Interviewer: The target is an antibiotic biosynthesis monooxygenase from Chitinophaga, with this sequence: MNVEKFVIAKLYIRPEATTEFRSALDTLAALTRKEPGCIAYTWYPEPGEAGAFTLIEHYRDQAGLKYHFAQPYLVDFVKKMEGWKTKDLKVYFLSASPDALQEDK

The starting binder is a nanobody: QVQLVESGGGLVQAGGSLRLSCAASGNDLLIYNIGWYRQTPGSQRELVATILRIGGRFAGNTNYVDSVKGRFTISGDNAKNTVYLQMSSLKPEDTAVYYCNLKFIDVDTNEEYSYWGQGTQVTVSS

Where does it sit?

Designer: On a helical surface including target F69, L74, V75 and V78, and a strand bearing Y92 and F93, with charged residues nearby. Numbering is sequential along each chain. All structures and binding effects here are computed, not measured.

Interviewer: With that design as the baseline, how does candidate I54T/D108R fare?

Designer: It is predicted to weaken binding greatly. I54 in CDR2 rests against target F69 and L74, while D108 in CDR3 forms a salt bridge with target K5. No reliable pose emerges, but threonine offers less hydrophobic surface, and arginine could repel the lysine.

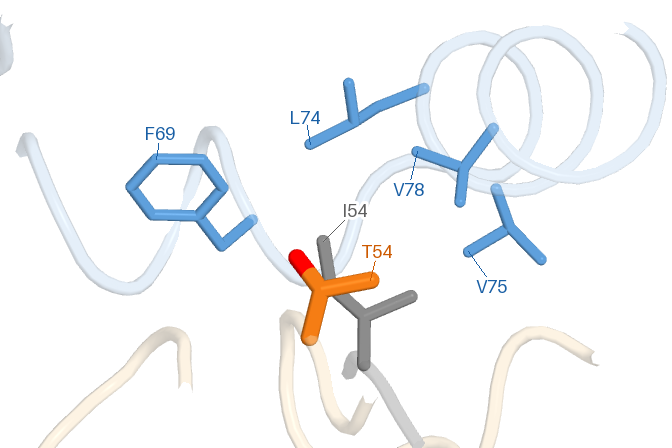
I54T beside target F69, L74, V75 and V78, with the old side chain gray, the new one orange and target residues blue. Here and below, any dashes link polar atoms that lie close in one sampled model; the text counts only contacts that most of the models share.

Interviewer: What about L30S/D108S?

Designer: It underperforms badly in silico. L30 in CDR1 nestles against target L65, K66 and F69. The new placement is uncertain, though the small, neutral serines probably sacrifice both that packing and the salt bridge.

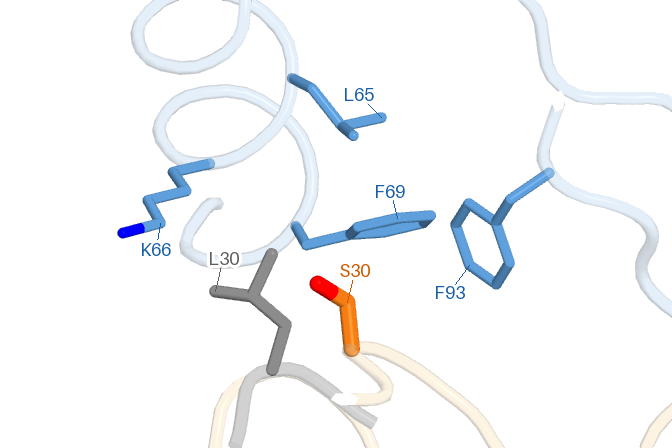
L30S with target L65, K66, F69 and F93.

Interviewer: And G55N/F58Y in CDR2?

Designer: The pair is predicted to be very damaging. G55 only grazes target F69 and A70, and F58 brushes target K79. These light contacts explain little, and the new ones are unresolved.

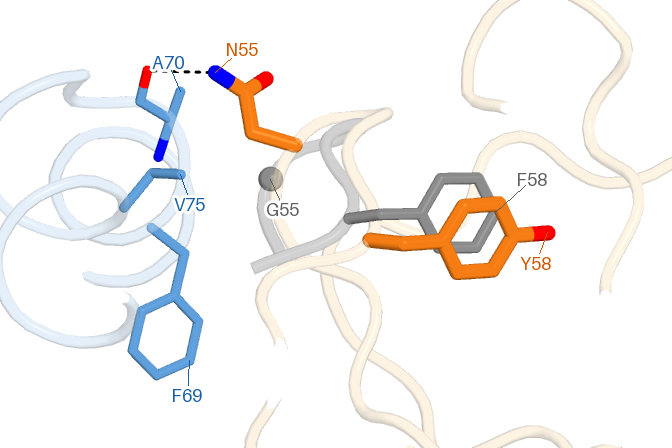
G55N/F58Y near target F69, A70 and V75.

Interviewer: What does R57Y/D108E do?

Designer: Predicted binding weakens sharply, with no dependable pose. R57 in CDR2 hydrogen-bonds to the backbone of target A70 and lies against V75. Tyrosine may miss that bond, while glutamate keeps position 108's charge but may misplace it.

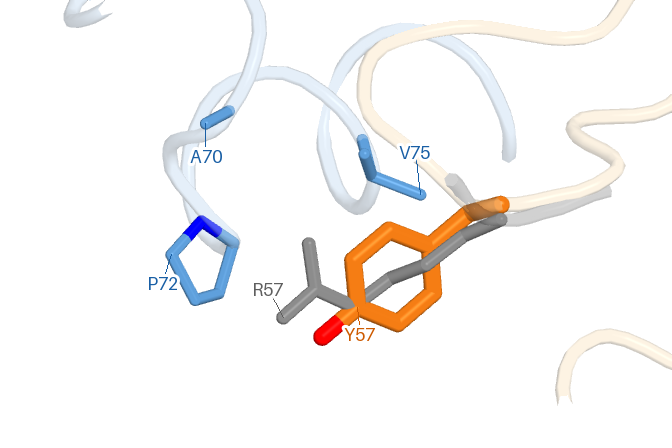
R57Y with target A70, P72 and V75.

Interviewer: And G55R/D108E?

Designer: This also falls far short in silico, leaving the geometry unclear. Arginine may crowd the target helix around F69, though the shared D108E mutation could contribute to both losses.

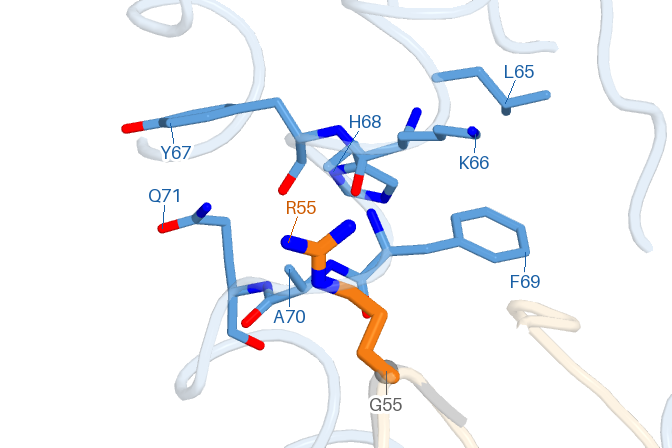
G55R overlaid on the baseline pose, near target K66, F69 and A70.

Interviewer: How about K103R/N110G in CDR3?

Designer: It is predicted to weaken binding. K103 has no consistent target contact, but N110 leans on target Y92 and hydrogen-bonds to the F93 backbone. The candidate cannot be placed reliably; glycine presumably gives up what the asparagine side chain provides.

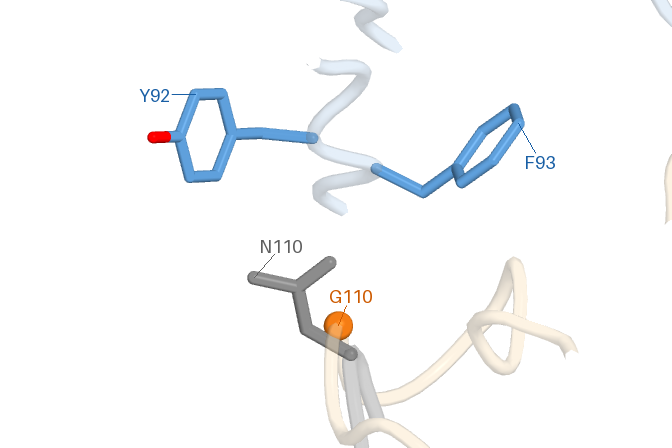
N110G beside target Y92 and F93.

Interviewer: What happens with I54T/I105Q?

Designer: It underperforms in silico. I105 in CDR3 sits against target F93, so both mutations put polar groups at hydrophobic contacts. That is a plausible cost, although the resulting interface is uncertain.

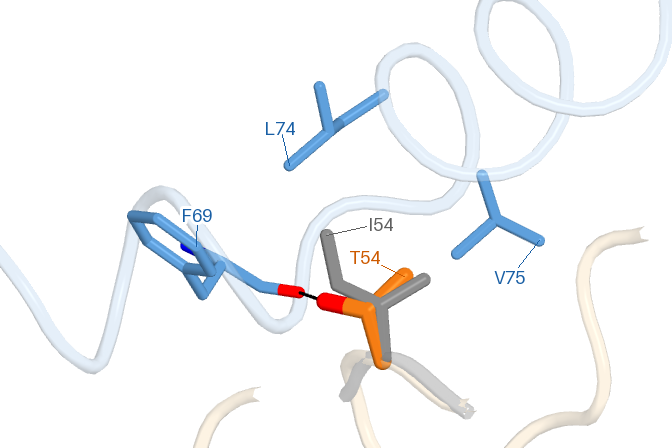
I54T with target F69, L74 and V75.

Interviewer: And I31L/A59T?

Designer: These are predicted to be severely damaging. I31 in CDR1 spans target F69 and F93, and A59 in CDR2 meets target V78. No trustworthy pose results; perhaps altered branching or added bulk spoils a close fit.

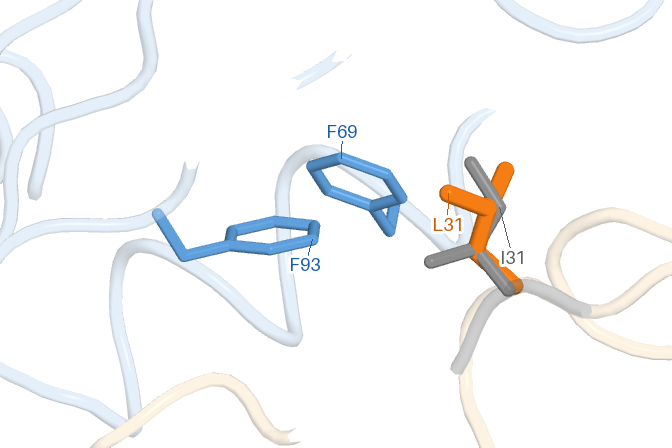
I31L with target F69 and F93.

Interviewer: How does G55Y/R57N compare?

Designer: It underperforms heavily in silico, without a settled arrangement. Tyrosine adds a large ring beside the target helix, and asparagine may be too short to reach target A70 as arginine does.

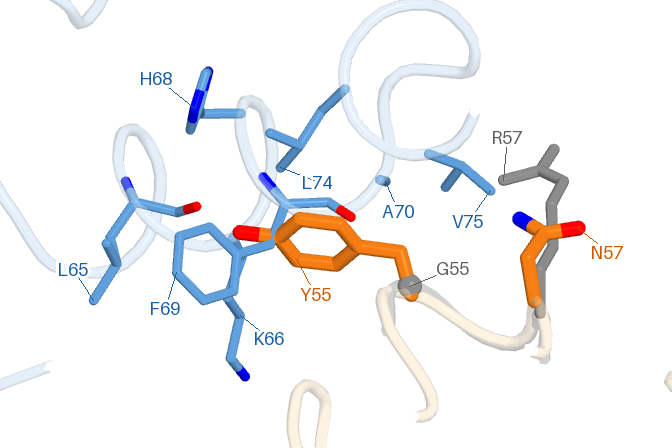
G55Y/R57N overlaid on the baseline pose, near target F69, A70, L74 and V75.

Interviewer: What of I54T/N110V?

Designer: Binding is predicted to weaken markedly, and the new contacts are unknown. Valine lacks asparagine's amide, which may cost the bond to target F93. All three candidates containing I54T lose ground, but none isolates it.

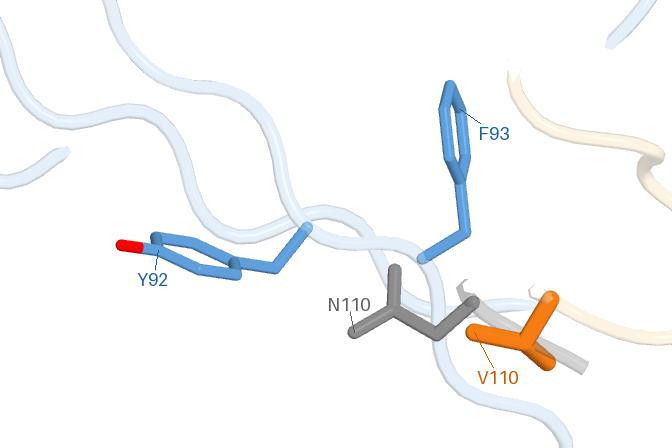
N110V superimposed on the baseline pose, beside target Y92 and F93.

Interviewer: And G55D/V107P?

Designer: The predicted damage is large, with no clear binding mode. V107 in CDR3 contacts target F93. Proline could distort that loop, while aspartate brings charge close to the target's nonpolar F69 and A70.

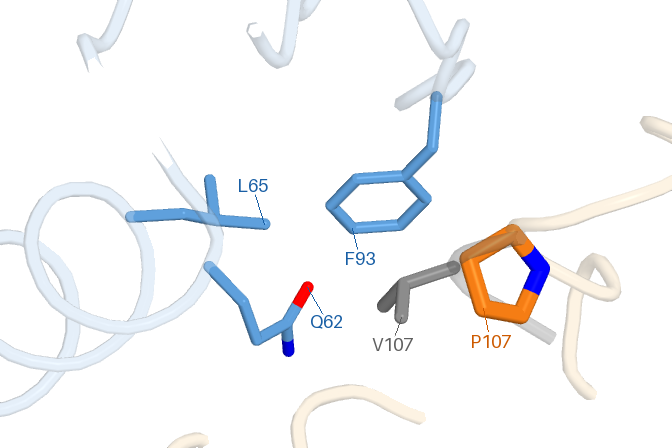
V107P with target Q62, L65 and F93.

Interviewer: What about N33D/I54V?

Designer: It is predicted to strengthen binding and becomes the baseline. Position 54 stays hydrophobic, shifting from target F69 and L74 to L74 and V75. Position 33 in CDR1 makes no lasting contact before or after. Binder D28 gains a salt bridge with target K66. In the framework, N61 trades a hydrogen bond to target K85 for one to E82, and T62 loses its bonds to target E82. The smaller valine may let the loop settle differently, but neither mutation can take sole credit.

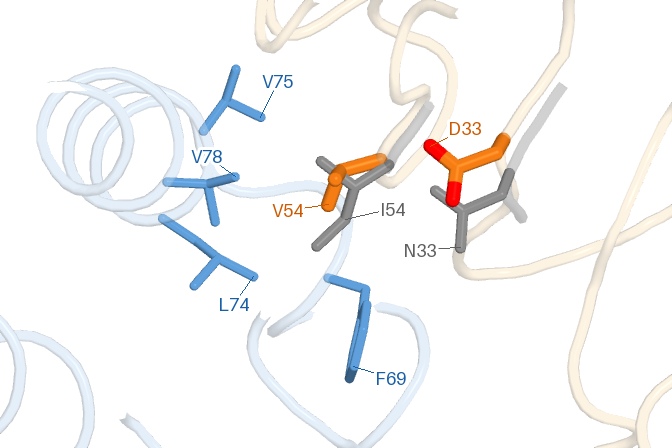
N33D/I54V with target F69, L74, V75 and V78.

Interviewer: From that baseline, what does L52E/A59P do?

Designer: It underperforms by a wide margin in silico and adopts a different pose. L52 in CDR2 skims target V78, whereas glutamate hydrogen-bonds to target Q62 and pairs with K66. Proline loses A59's light contacts with target V75, V78 and K79. The new polar bonds apparently fail to offset the rearrangement.

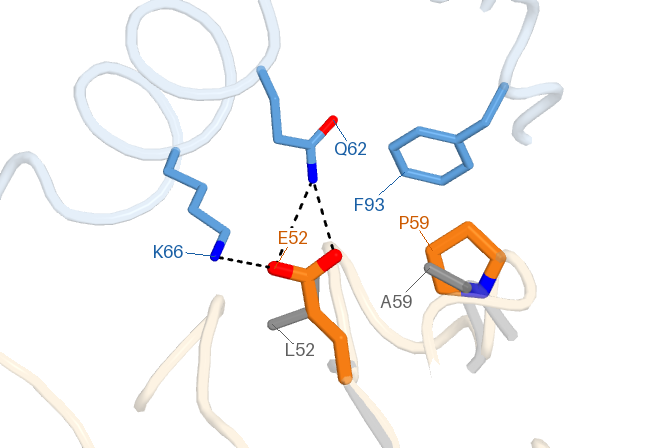
L52E/A59P near target Q62, K66 and F93, with the old binder overlaid on the new pose.

Interviewer: And L30D/V107L?

Designer: Much weaker binding is predicted, with no credible pose. Binder L30 now touches target F93 as well as L65, K66 and F69, a largely nonpolar setting likely to disfavor aspartate. Leucine at 107 may also crowd target F93.

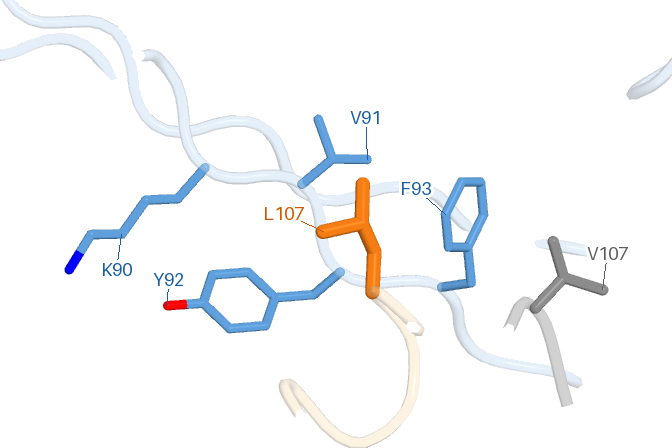
V107L overlaid on the baseline pose, near target V91, Y92 and F93.

Interviewer: How does D28G/A59R fare?

Designer: It is predicted to be highly damaging. Glycine removes the CDR1 charge that pairs with target K66, and arginine adds bulk and positive charge near target K79. Either could matter, but the new geometry is undetermined.

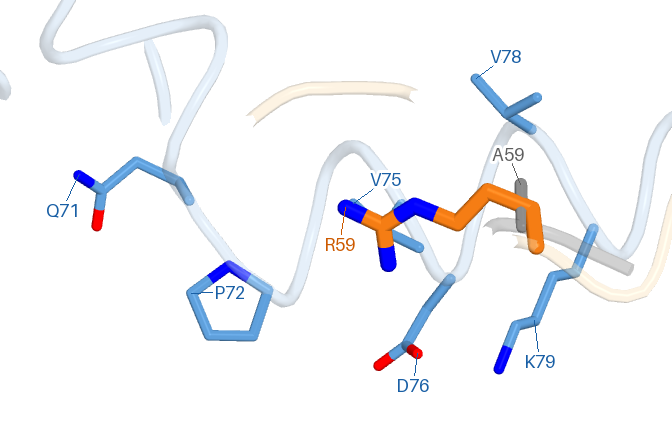
A59R superimposed on the baseline pose, near target V75, V78 and K79.

Interviewer: What about I105V/V107S?

Designer: It outperforms in silico, and both mutations join the baseline. I105 has only marginal contact with target F93 by this stage, whereas valine sits against the ring. S107 keeps its predecessor's contact with that ring and adds a hydrogen bond to target Q62, suggesting that a small hydroxyl-bearing residue suits this polar edge. Binder T62 regains its bonds to target E82, and binder N63 its bond to target D88, while binder N61 loses one to E82. The two mutations' shares cannot be separated.

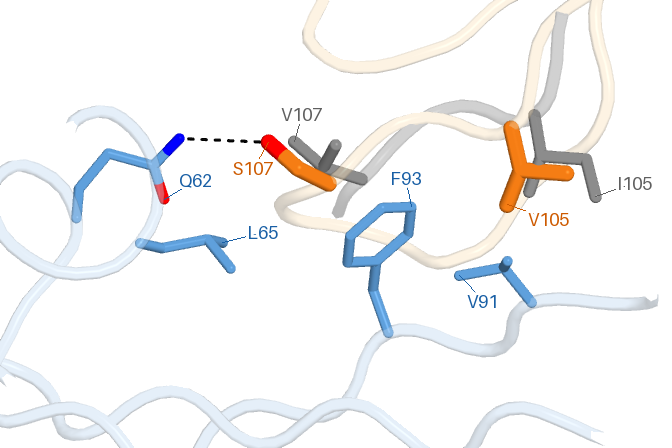
I105V/V107S with target Q62, L65, V91 and F93.

Interviewer: And G55V/D106E?

Designer: This pair is predicted to weaken binding drastically, leaving its placement in doubt. D106 in CDR3 merely brushes target F93, and G55 still grazes target F69 and A70. Every candidate replacing G55 fares badly, so glycine's size or flexibility may matter, although each carries a second mutation.

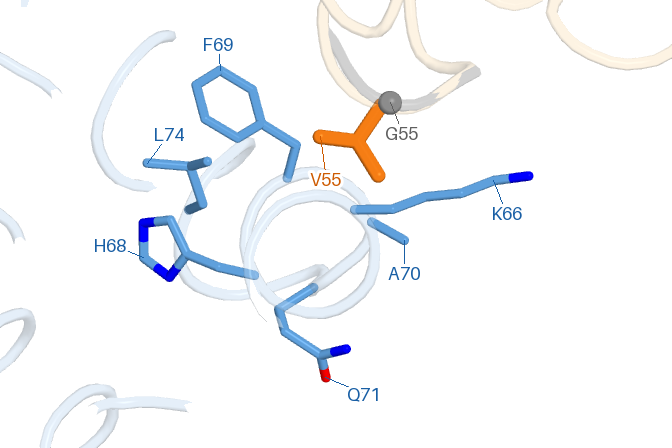
G55V overlaid on the baseline pose, near target F69, A70 and L74.

Interviewer: Which design is best overall?

Designer: The one carrying N33D/I54V/I105V/V107S, which far outperforms the start in silico and has a confidently predicted interface: QVQLVESGGGLVQAGGSLRLSCAASGNDLLIYDIGWYRQTPGSQRELVATILRVGGRFAGNTNYVDSVKGRFTISGDNAKNTVYLQMSSLKPEDTAVYYCNLKFVDSDTNEEYSYWGQGTQVTVSS

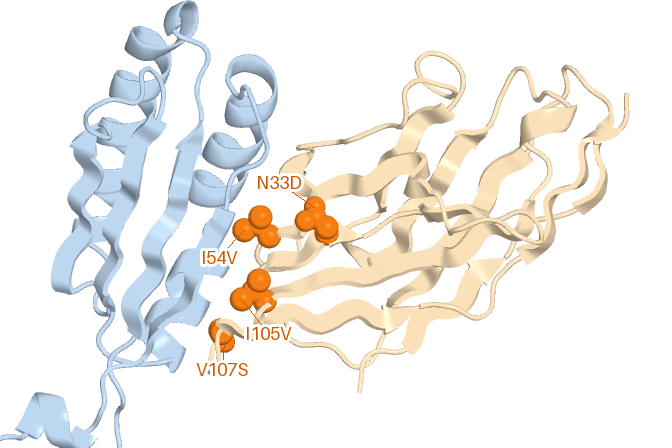
The final complex, with the target pale blue, the binder pale orange and the mutated side chains as orange spheres.

Interviewer: What does this target want from a binder?

Designer: The predictions favor a closely fitted hydrophobic center. Binder L30 and I31 cover target F69 and F93, and binder V105 also meets F93. Compact V54 in CDR2 lies against target L74, V75 and V78, with little A59 of the binder also on V78.

Around that center, they favor matched polar partners: acidic D28 and D108 for target K66 and K5, a small hydroxyl at 107 for target Q62, and R57 and N110 for the target backbone at A70 and F93. Framework N61, T62 and N63 add hydrogen bonds to target E82 and D88.

Because the mutations come in pairs, the cautions are tentative. The predictions favor keeping glycine at binder position 55, and avoiding polar residues at 30, 54 and 105, extra bulk at 59, proline at 59 or 107, and loss of either salt bridge.